# Mutating a nanobody against the copper chaperone PCu(A)C

The target was the copper chaperone PCu(A)C from Shimia, or possibly one domain of it, and the binder was a 124-residue nanobody.

Target sequence: MITRRAFILAGLATPLAAAAHDGHSHLPVTVAAEGRIVRGGGVVVTLTTFNSTHAPVTLSGVAVQGAEVTAFAPVLVAPGSVNEAEIHLGFQGDVPKSFFITLDFGDQGNGPVAVVM

Starting nanobody: QVQLVESGGGLVQAGGSLRLSCAASERISSNYKMGWFRQAPGKEREFVAAIYITNGSTDYADSVKGRFTISRDNNKNTISLQMNSLKPEDTAVYYCAAANIFNGGFKPENIDHWGQGTQVTVSS

A model of the two together, with the target as the first chain:
């Protein structure tokens, strides 16, 4: 768990700089998302966020094409902090090998993040 | 088609209270947020309050913070707006709105469904 998250965080630093002009310019934090299928066929997405800004941000909503969000609590990400959160999904059909989760930080930004299964 | 029906509007004295309700014709998915906009004569529709259907997280326009409270019921088909300490400048038609989170920010151009509106008039 910790080793995989550190791995992703290190990888995110370089690719995000290259992709700053795409969907990531809408997000107030650096994000990595990993998904796993759990008992019962649901999916759990673990978000790792890093807030490099000087202001707190709140992740208030999430959405996934073809899935219902079955559990998700708002996440406050303090300045300079790394946070981990879990989002529970129920797909209406088969679980895709990869998909996007749209993160909604209210007026602080909104955009998609790729979920690695 | 989702239809939104507002109720609870009316005439009230300044300092008074009103409670607006909005019923959706069918269940609203976890991918939505709902809320209220208002429009005074000759003005643009302006944001009042929003609530995320999944977790009940809320947001408010600065002009109404501390006076208005948005809520949802346990069935998640109805939202309400409790309006306290009403002022004449709160006079407007209040519209219930619903938008998919995919559309971006909660702005008039991103709204998927509007109610017909309910008049709120605050007298001196």
């Amino acid at each position: 768990m910790i080793t995989r998250r550190a791995f992703i965080l290190a990888g995110l630093a370089t690719p995000l700089a290259a992709a700053a002009h795409d969907g990531h310019s809408h997000l107030p934090v650096t994000v990595a998302a990993e998904g796993r299928i759990v008992r019962g066929g649901g999916v759990v997405v673990t978000l790792t966020t890093f807030n490099s800004t000087h202001a707190p941000v709140t992740l208030s909503g999430v959405a996934v094409q073809g899935a219902e969000v079955t559990a998700f609590a708002p996440v406050l990400v303090a300045p300079g902090s790394v946070n981990e959160a879990e989002i529970h999904l129920g797909f209406q059909g088969d679980v895709p090998k990869s998909f996007f989760i749209t993160l909604d930080f209210g007026d602080q930004g909104n955009g998609p993040v790729a979920v690695v299964m | 088609q989702v239809q939104l029906v507002e109720s609870g509007g009316g005439l009230v004295q300044a300092g008074g209270s009103l409670r607006l309700s909005c019923a959706a014709s069918e269940r609203i998915s976890s991918n939505y947020k709902m809320g209220w906009f208002r429009q005074a004569p000759g003005k643009e529709r302006e944001f009042v309050a929003a609530i995320y259907i999944t977790n009940g997280s809320t947001d408010y326009a600065d002009s109404v913070k501390g006076r208005f409270t948005i809520s949802r019921d346990n069935n998640k088909n109805t939202i309400s707006l409790q309006m306290n300490s009403l002022k004449p400048e709160d006079t407007a038609v209040y519209y219930c709105a619903a938008a998919n989170i995919f559309n971006g920010g909660f702005k008039p151009e991103n709204i998927d469904h509007w109610g017909q509106g309910t008049q709120v008039t605050v007298s001196s």

The site lay across target strands and their adjoining loops, mainly from S60 to P74 and from T102 to N110. It mixed small and nonpolar residues with acidic ones such as E68 and D104. Numbering runs sequentially along each chain, without an antibody scheme, and all mutations were in the binder. Every structure and binding change described here was a computational prediction rather than an experimental observation.

## Variant 1: Y52H/F102Y

Adding Y52H/F102Y to the starting binder was predicted to make binding much weaker. Binder Y52, in CDR2, had lain against target S60, G61 and D104 and hydrogen-bonded to D104. Binder F102, in CDR3, had rested on target A63, V64, Q65 and T102. The pair shortened one aromatic side chain and added a hydroxyl to the other. No reliable pose emerged, and this variant alone could not apportion the damage.

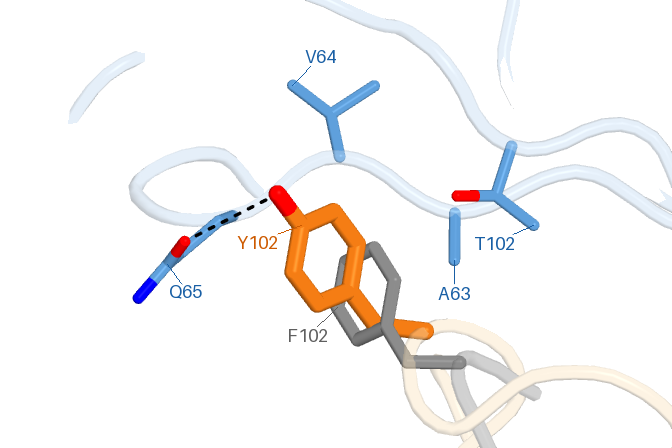
F102Y beside target A63, V64, Q65 and T102, with the old side chain in gray, the new one in orange and target residues in blue. In every panel, a dashed line is a polar contact in that particular model; only those that persist from model to model count as bonds in the text.

## Variant 2: S57N

In the model, S57N seemed to bind less strongly than the running best, still the starting design. Binder S57, in CDR2, had only grazed target S60 and P74. The longer asparagine hydrogen-bonded to S60 and leaned on P74. These added contacts did not explain the decline, though stripping water from an amide can cost more than a new hydrogen bond returns.

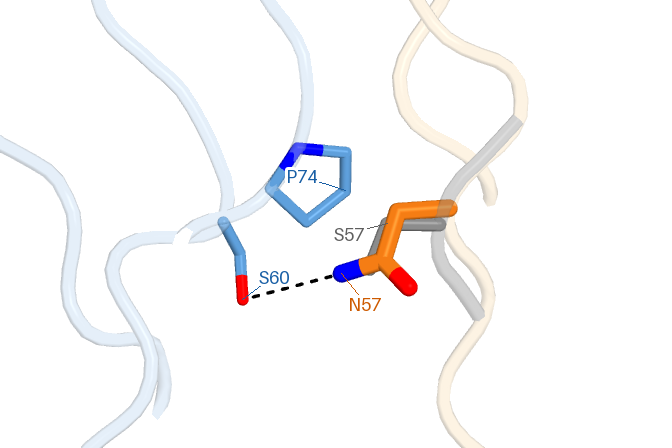
S57N beside target S60 and P74.

## Variant 3: N31K/I101S

Versus the running best, N31K/I101S was predicted to bind far worse. Binder N31, in CDR1, had touched target A63 and hydrogen-bonded to the backbone of V64 and A67. Binder I101, in CDR3, had covered target G61, A63 and D104, with its backbone bonded to N110. The variant could not be placed with confidence. Either the long, charged lysine or the loss of isoleucine's nonpolar bulk could have been responsible.

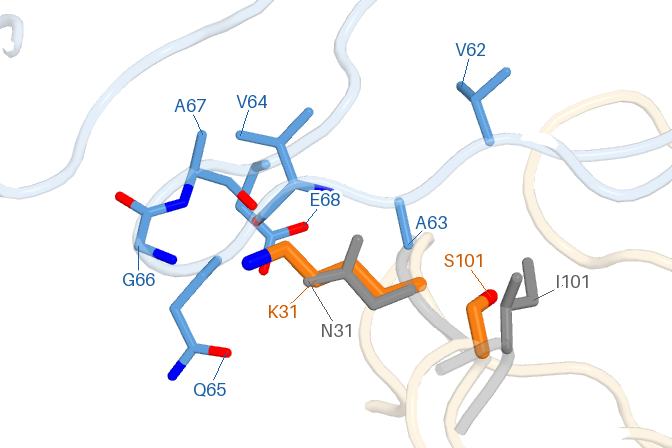
N31K/I101S laid onto the earlier design's pose, with target V62 through E68.

## Variant 4: N31S

The N31S variant probably bound less strongly, according to the model. Serine made only faint contact with target A63 and lost asparagine's hydrogen bonds to the backbone of V64 and A67. The neighboring binder S30 also lost its backbone bond to target E68. Serine was apparently too short to replace an amide that had reached the target's main chain.

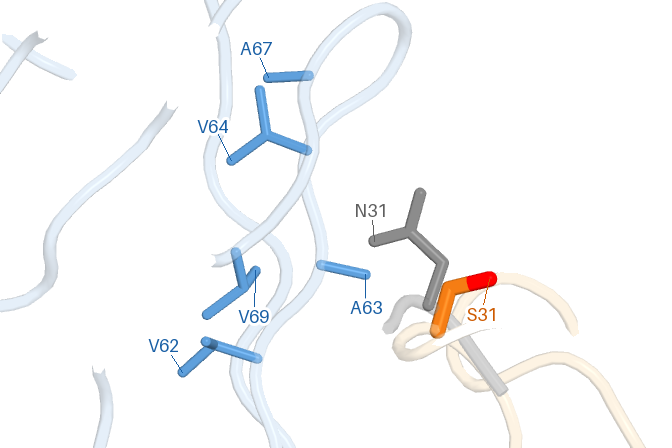
N31S beside target V62, A63, V64, A67 and V69.

## Variant 5: S29A/S30D

Incorporating S29A/S30D was expected to reduce affinity sharply. In CDR1, binder S29 had just brushed target E68, whereas S30 had hydrogen-bonded to E68 and the backbone of V69 and nestled against V69. No dependable pose was found. Aspartate would bring a negative charge next to E68 and lacks serine's donor hydroxyl, a plausible cause, although neither mutation was tested alone.

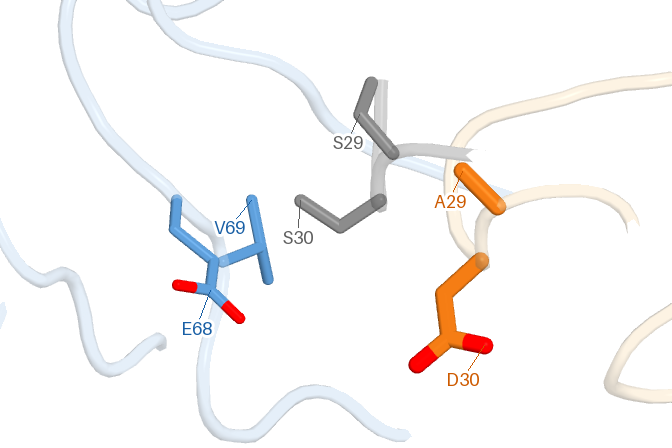
S29A/S30D beside target E68 and V69.

## Variant 6: Y52T

The computed call for Y52T was that binding went far down. The tyrosine had spanned target S60, G61 and D104, and without it the model settled on no convincing pose. Threonine kept a hydroxyl, but on a short, branched side chain that probably could neither cover the flat surface at G61 nor reach D104.

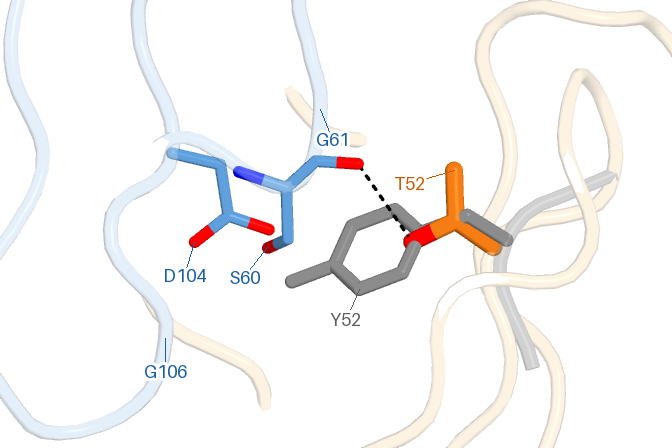
Y52T beside target S60, G61, D104 and G106.

## Variant 7: Y52H

Adding Y52H alone was predicted to make binding much weaker. Histidine kept tyrosine's contacts with target S60, G61 and D104, including the hydrogen bond to D104, and added a bond to S60. Binder S57 also moved against S60.

The losses appeared in CDR1: binder S30 gave up its backbone bond to target E68 and its packing against V69, and N31 lost its bond to the V64 backbone. The smaller ring may have satisfied its neighbors only by shifting the whole nanobody. Y52H by itself was thus enough for a drop like that of variant 1.

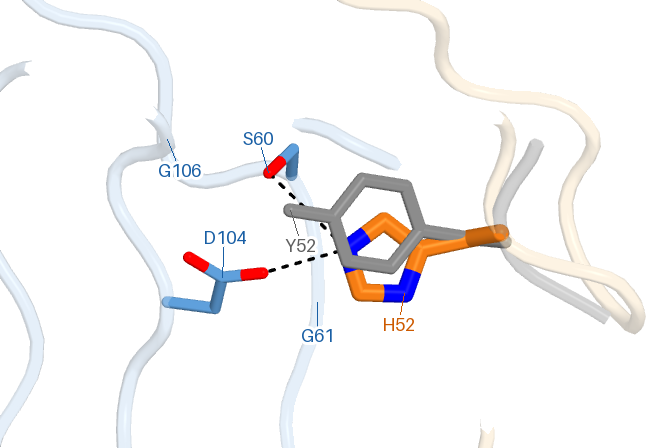
Y52H beside target S60, G61, D104 and G106.

## Variant 8: K33N

In the model, K33N seemed to bind far less strongly than the running best. Binder K33, in CDR1, had formed a salt bridge with target D104. Asparagine is shorter and neutral, and the variant had no trustworthy pose. This suggested that D104 needed a positive partner as it became covered by the binder.

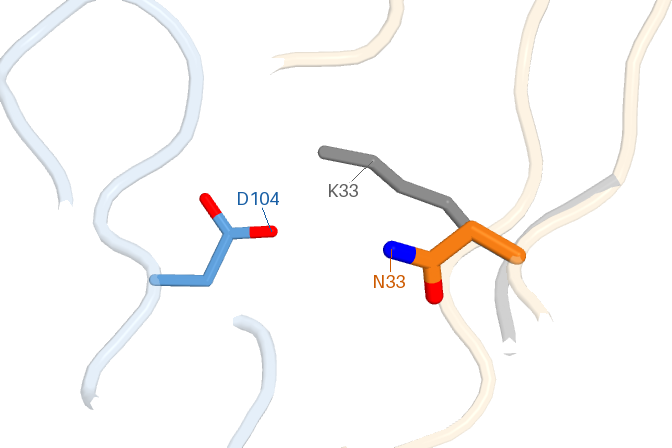
K33N laid onto the earlier design's pose, with target D104.

## Variant 9: D59W/F102L

Versus the running best, D59W/F102L was predicted to bind better. Binder D59, in CDR2, had made no lasting target contact, and tryptophan there only skimmed target D107. Binder L102 kept phenylalanine's contacts with target A63 and Q65 but not those with V64 and T102. Binder I101 gained target V62 while losing its backbone bond to N110, and binder S30 slipped off V69.

Removing an acid near D107 could have helped, as could fitting a smaller side chain against A63, but this variant did not separate the two. Both mutations were carried forward in the new running best.

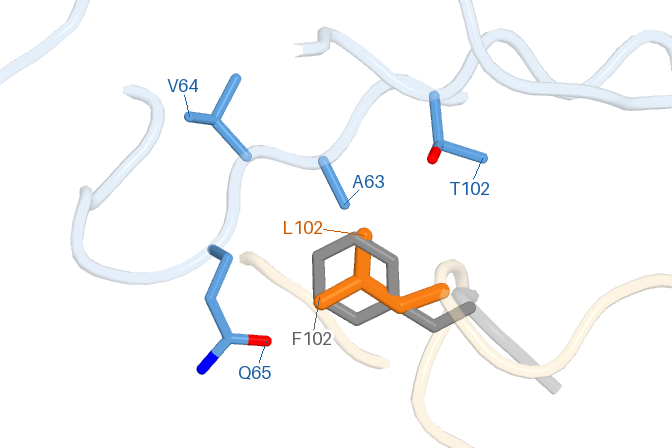
F102L beside target A63, V64, Q65 and T102.

## Variant 10: T54I

The T54I variant probably bound more strongly, by the model's estimate. In the running best, binder T54 of CDR2 had hardly reached target V69. Isoleucine settled against V69, A71 and F72, and the adjacent binder N55 gained a hydrogen bond to the F72 backbone. Trading a hydroxyl for a larger hydrocarbon group likely suited this nonpolar patch. T54I was kept.

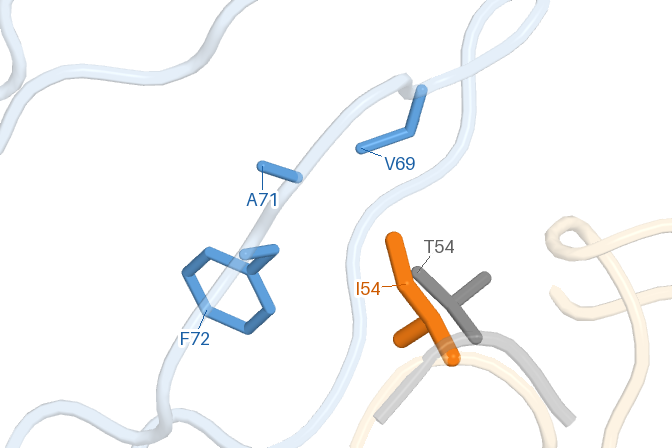
T54I beside target V69, A71 and F72.

## Variant 11: Y52D

Incorporating Y52D was expected to reduce affinity greatly. By then binder Y52 also hydrogen-bonded to the backbone of target G106, in addition to its contacts with S60, G61 and D104. The aspartate variant yielded no credible pose. Like threonine and histidine, aspartate lacked tyrosine's reach, and its charge would probably also have repelled D104.

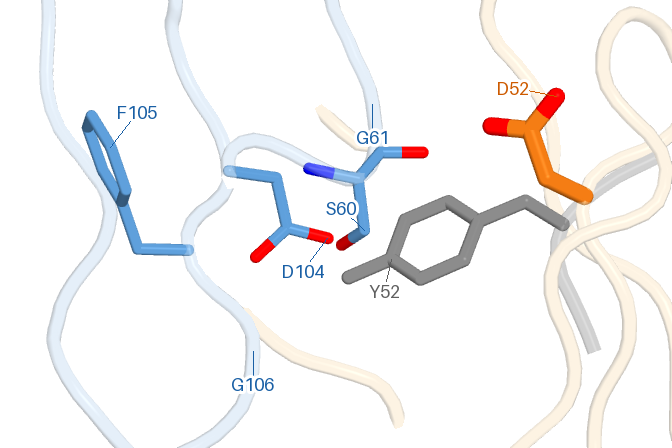
Y52D beside target S60, G61, D104, F105 and G106.

## Variant 12: L102F

For the reversion L102F, the computed call was a steep fall in binding. Binder L102 had by this stage touched target A63, V64 and Q65, and phenylalanine added T102. However, binder N31 lost its contact with A63 and its bond to the A67 backbone, and binder I54 lost A71.

The larger ring may have propped the binder away from those positions. Leucine was therefore favored in this background, while the contribution of D59W remained untested on its own.

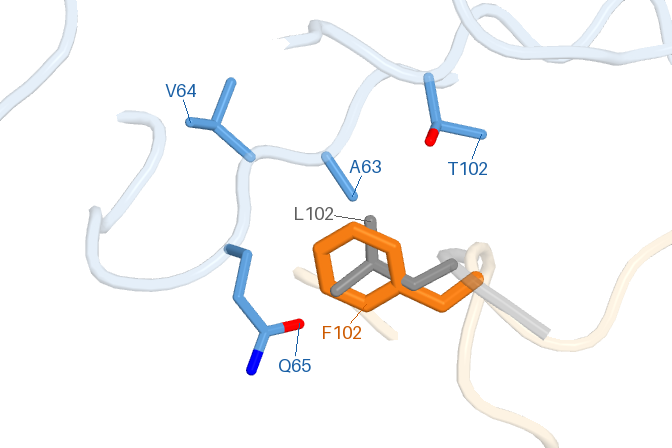
L102F beside target A63, V64, Q65 and T102.

## Variant 13: N55H

Adding N55H was predicted to make binding weaker. Binder N55, in CDR2, had hydrogen-bonded to the backbone of target S60 and F72 and rested against P74. Histidine kept the S60 bond and the P74 contact but only leaned on F72. Elsewhere, binder Y52 lost its bond to target G106, W59 left D107, and I101 left D104. The compact amide apparently bridged the two backbone segments better than a ring could.

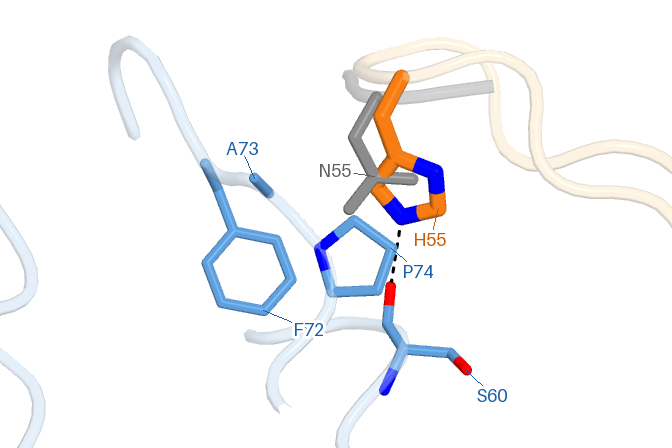
N55H beside target S60, F72, A73 and P74.

## Variant 14: N31F/Y52R

In the model, N31F/Y52R seemed to bind much less strongly than the running best, and its pose was unresolved. Phenylalanine could not reproduce binder N31's hydrogen bond to the backbone of target A67. Arginine might in principle have paired with target D104, but it removed the ring of binder Y52 that had covered S60 and G61. Both positions had already been sensitive to single changes, so neither took sole blame.

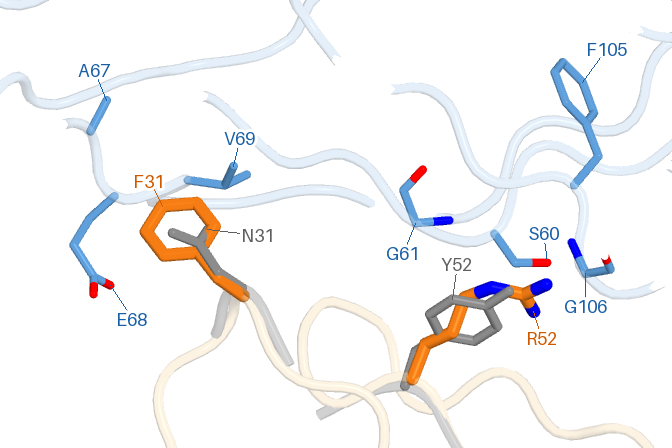
N31F/Y52R laid onto the earlier design's pose, with target S60, G61, A67, E68, V69, F105 and G106.

## Variant 15: G105L

Versus the running best, G105L was predicted to bind better. Binder G105, in CDR3, had scarcely met target N110. Leucine lay against G109 and N110, and its backbone hydrogen-bonded to the backbone of target G23. Binder I101 and G104 both gained backbone bonds to N110. The side chain probably filled open space and steadied a flexible loop in a shape suited to these bonds. G105L joined the running best.

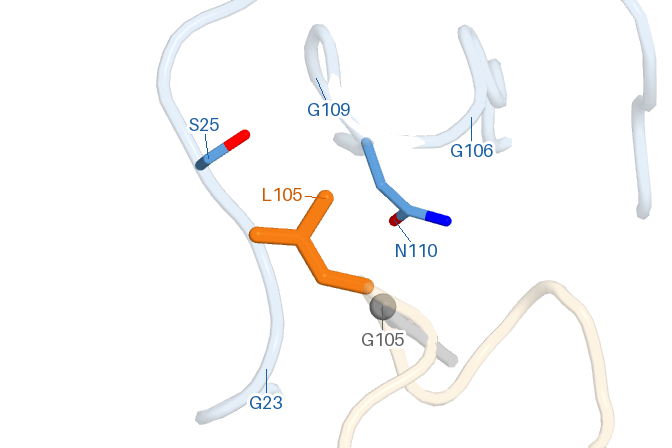
G105L beside target G23, S25, G106, G109 and N110.

## Variant 16: S57E/G104R

The S57E/G104R variant probably bound far less strongly, as modelled. Glutamate pressed against target S60 and P74, which binder S57 had touched only lightly. Arginine retained the backbone bond from binder G104 to target N110, but neighboring L105 lost its bond to target G23. Replacing glycine may have distorted CDR3, or glutamate may have been poorly solvated; the two effects were not separated.

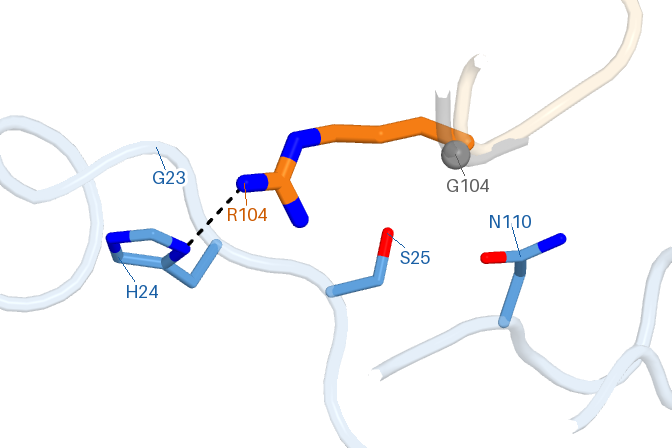
G104R beside target G23, H24, S25 and N110.

## What the target wants from a binder

The best design overall was variant 15, which carried T54I/D59W/F102L/G105L and had a confidently modelled interface. Its predicted binding was far better than that of the start.

Final nanobody: QVQLVESGGGLVQAGGSLRLSCAASERISSNYKMGWFRQAPGKEREFVAAIYIINGSTWYADSVKGRFTISRDNNKNTISLQMNSLKPEDTAVYYCAAANILNGLFKPENIDHWGQGTQVTVSS

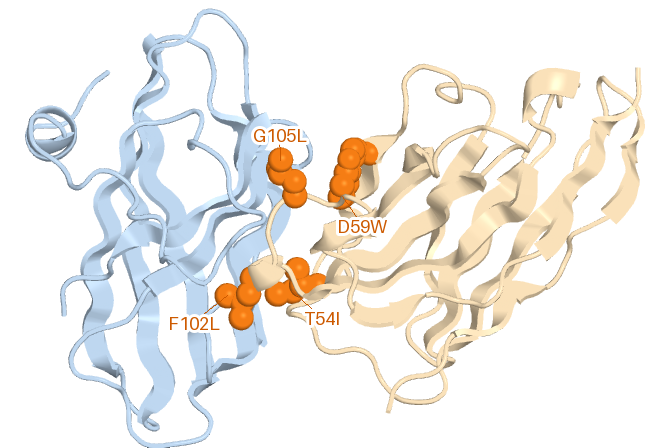
The final complex, with the target in pale blue, the binder in pale orange and the side chains that differ from the start as orange spheres.

The predictions favored a core built around target D104, with binder K33 supplying a positive charge and Y52 a long aromatic side chain with a hydrogen-bonding tip. Compact amides at binder N31 and N55 suited the exposed target backbone at A67, S60 and F72. Binder S30 also bonded to the backbone, at V69, and I101 covered G61 to A63, though both were changed only in pairs.

Around this core, the predictions favored aliphatic side chains: binder I54 against target V69, A71 and F72, L102 against A63 to Q65, and L105 against G109 and N110. The CDR3 backbone added bonds to target G23, H24 and N110. Binder W59 ended up against target G106, with its individual value unknown.

The predictions argued against shortening binder Y52, neutralizing K33, returning phenylalanine to position 102 or enlarging S57 to asparagine. Less directly, they discouraged acids near target E68 or D104 and the replacement of binder G104. Extra contacts at a mutated residue often came with weaker predicted binding, especially when hydrogen bonds were lost elsewhere in the interface.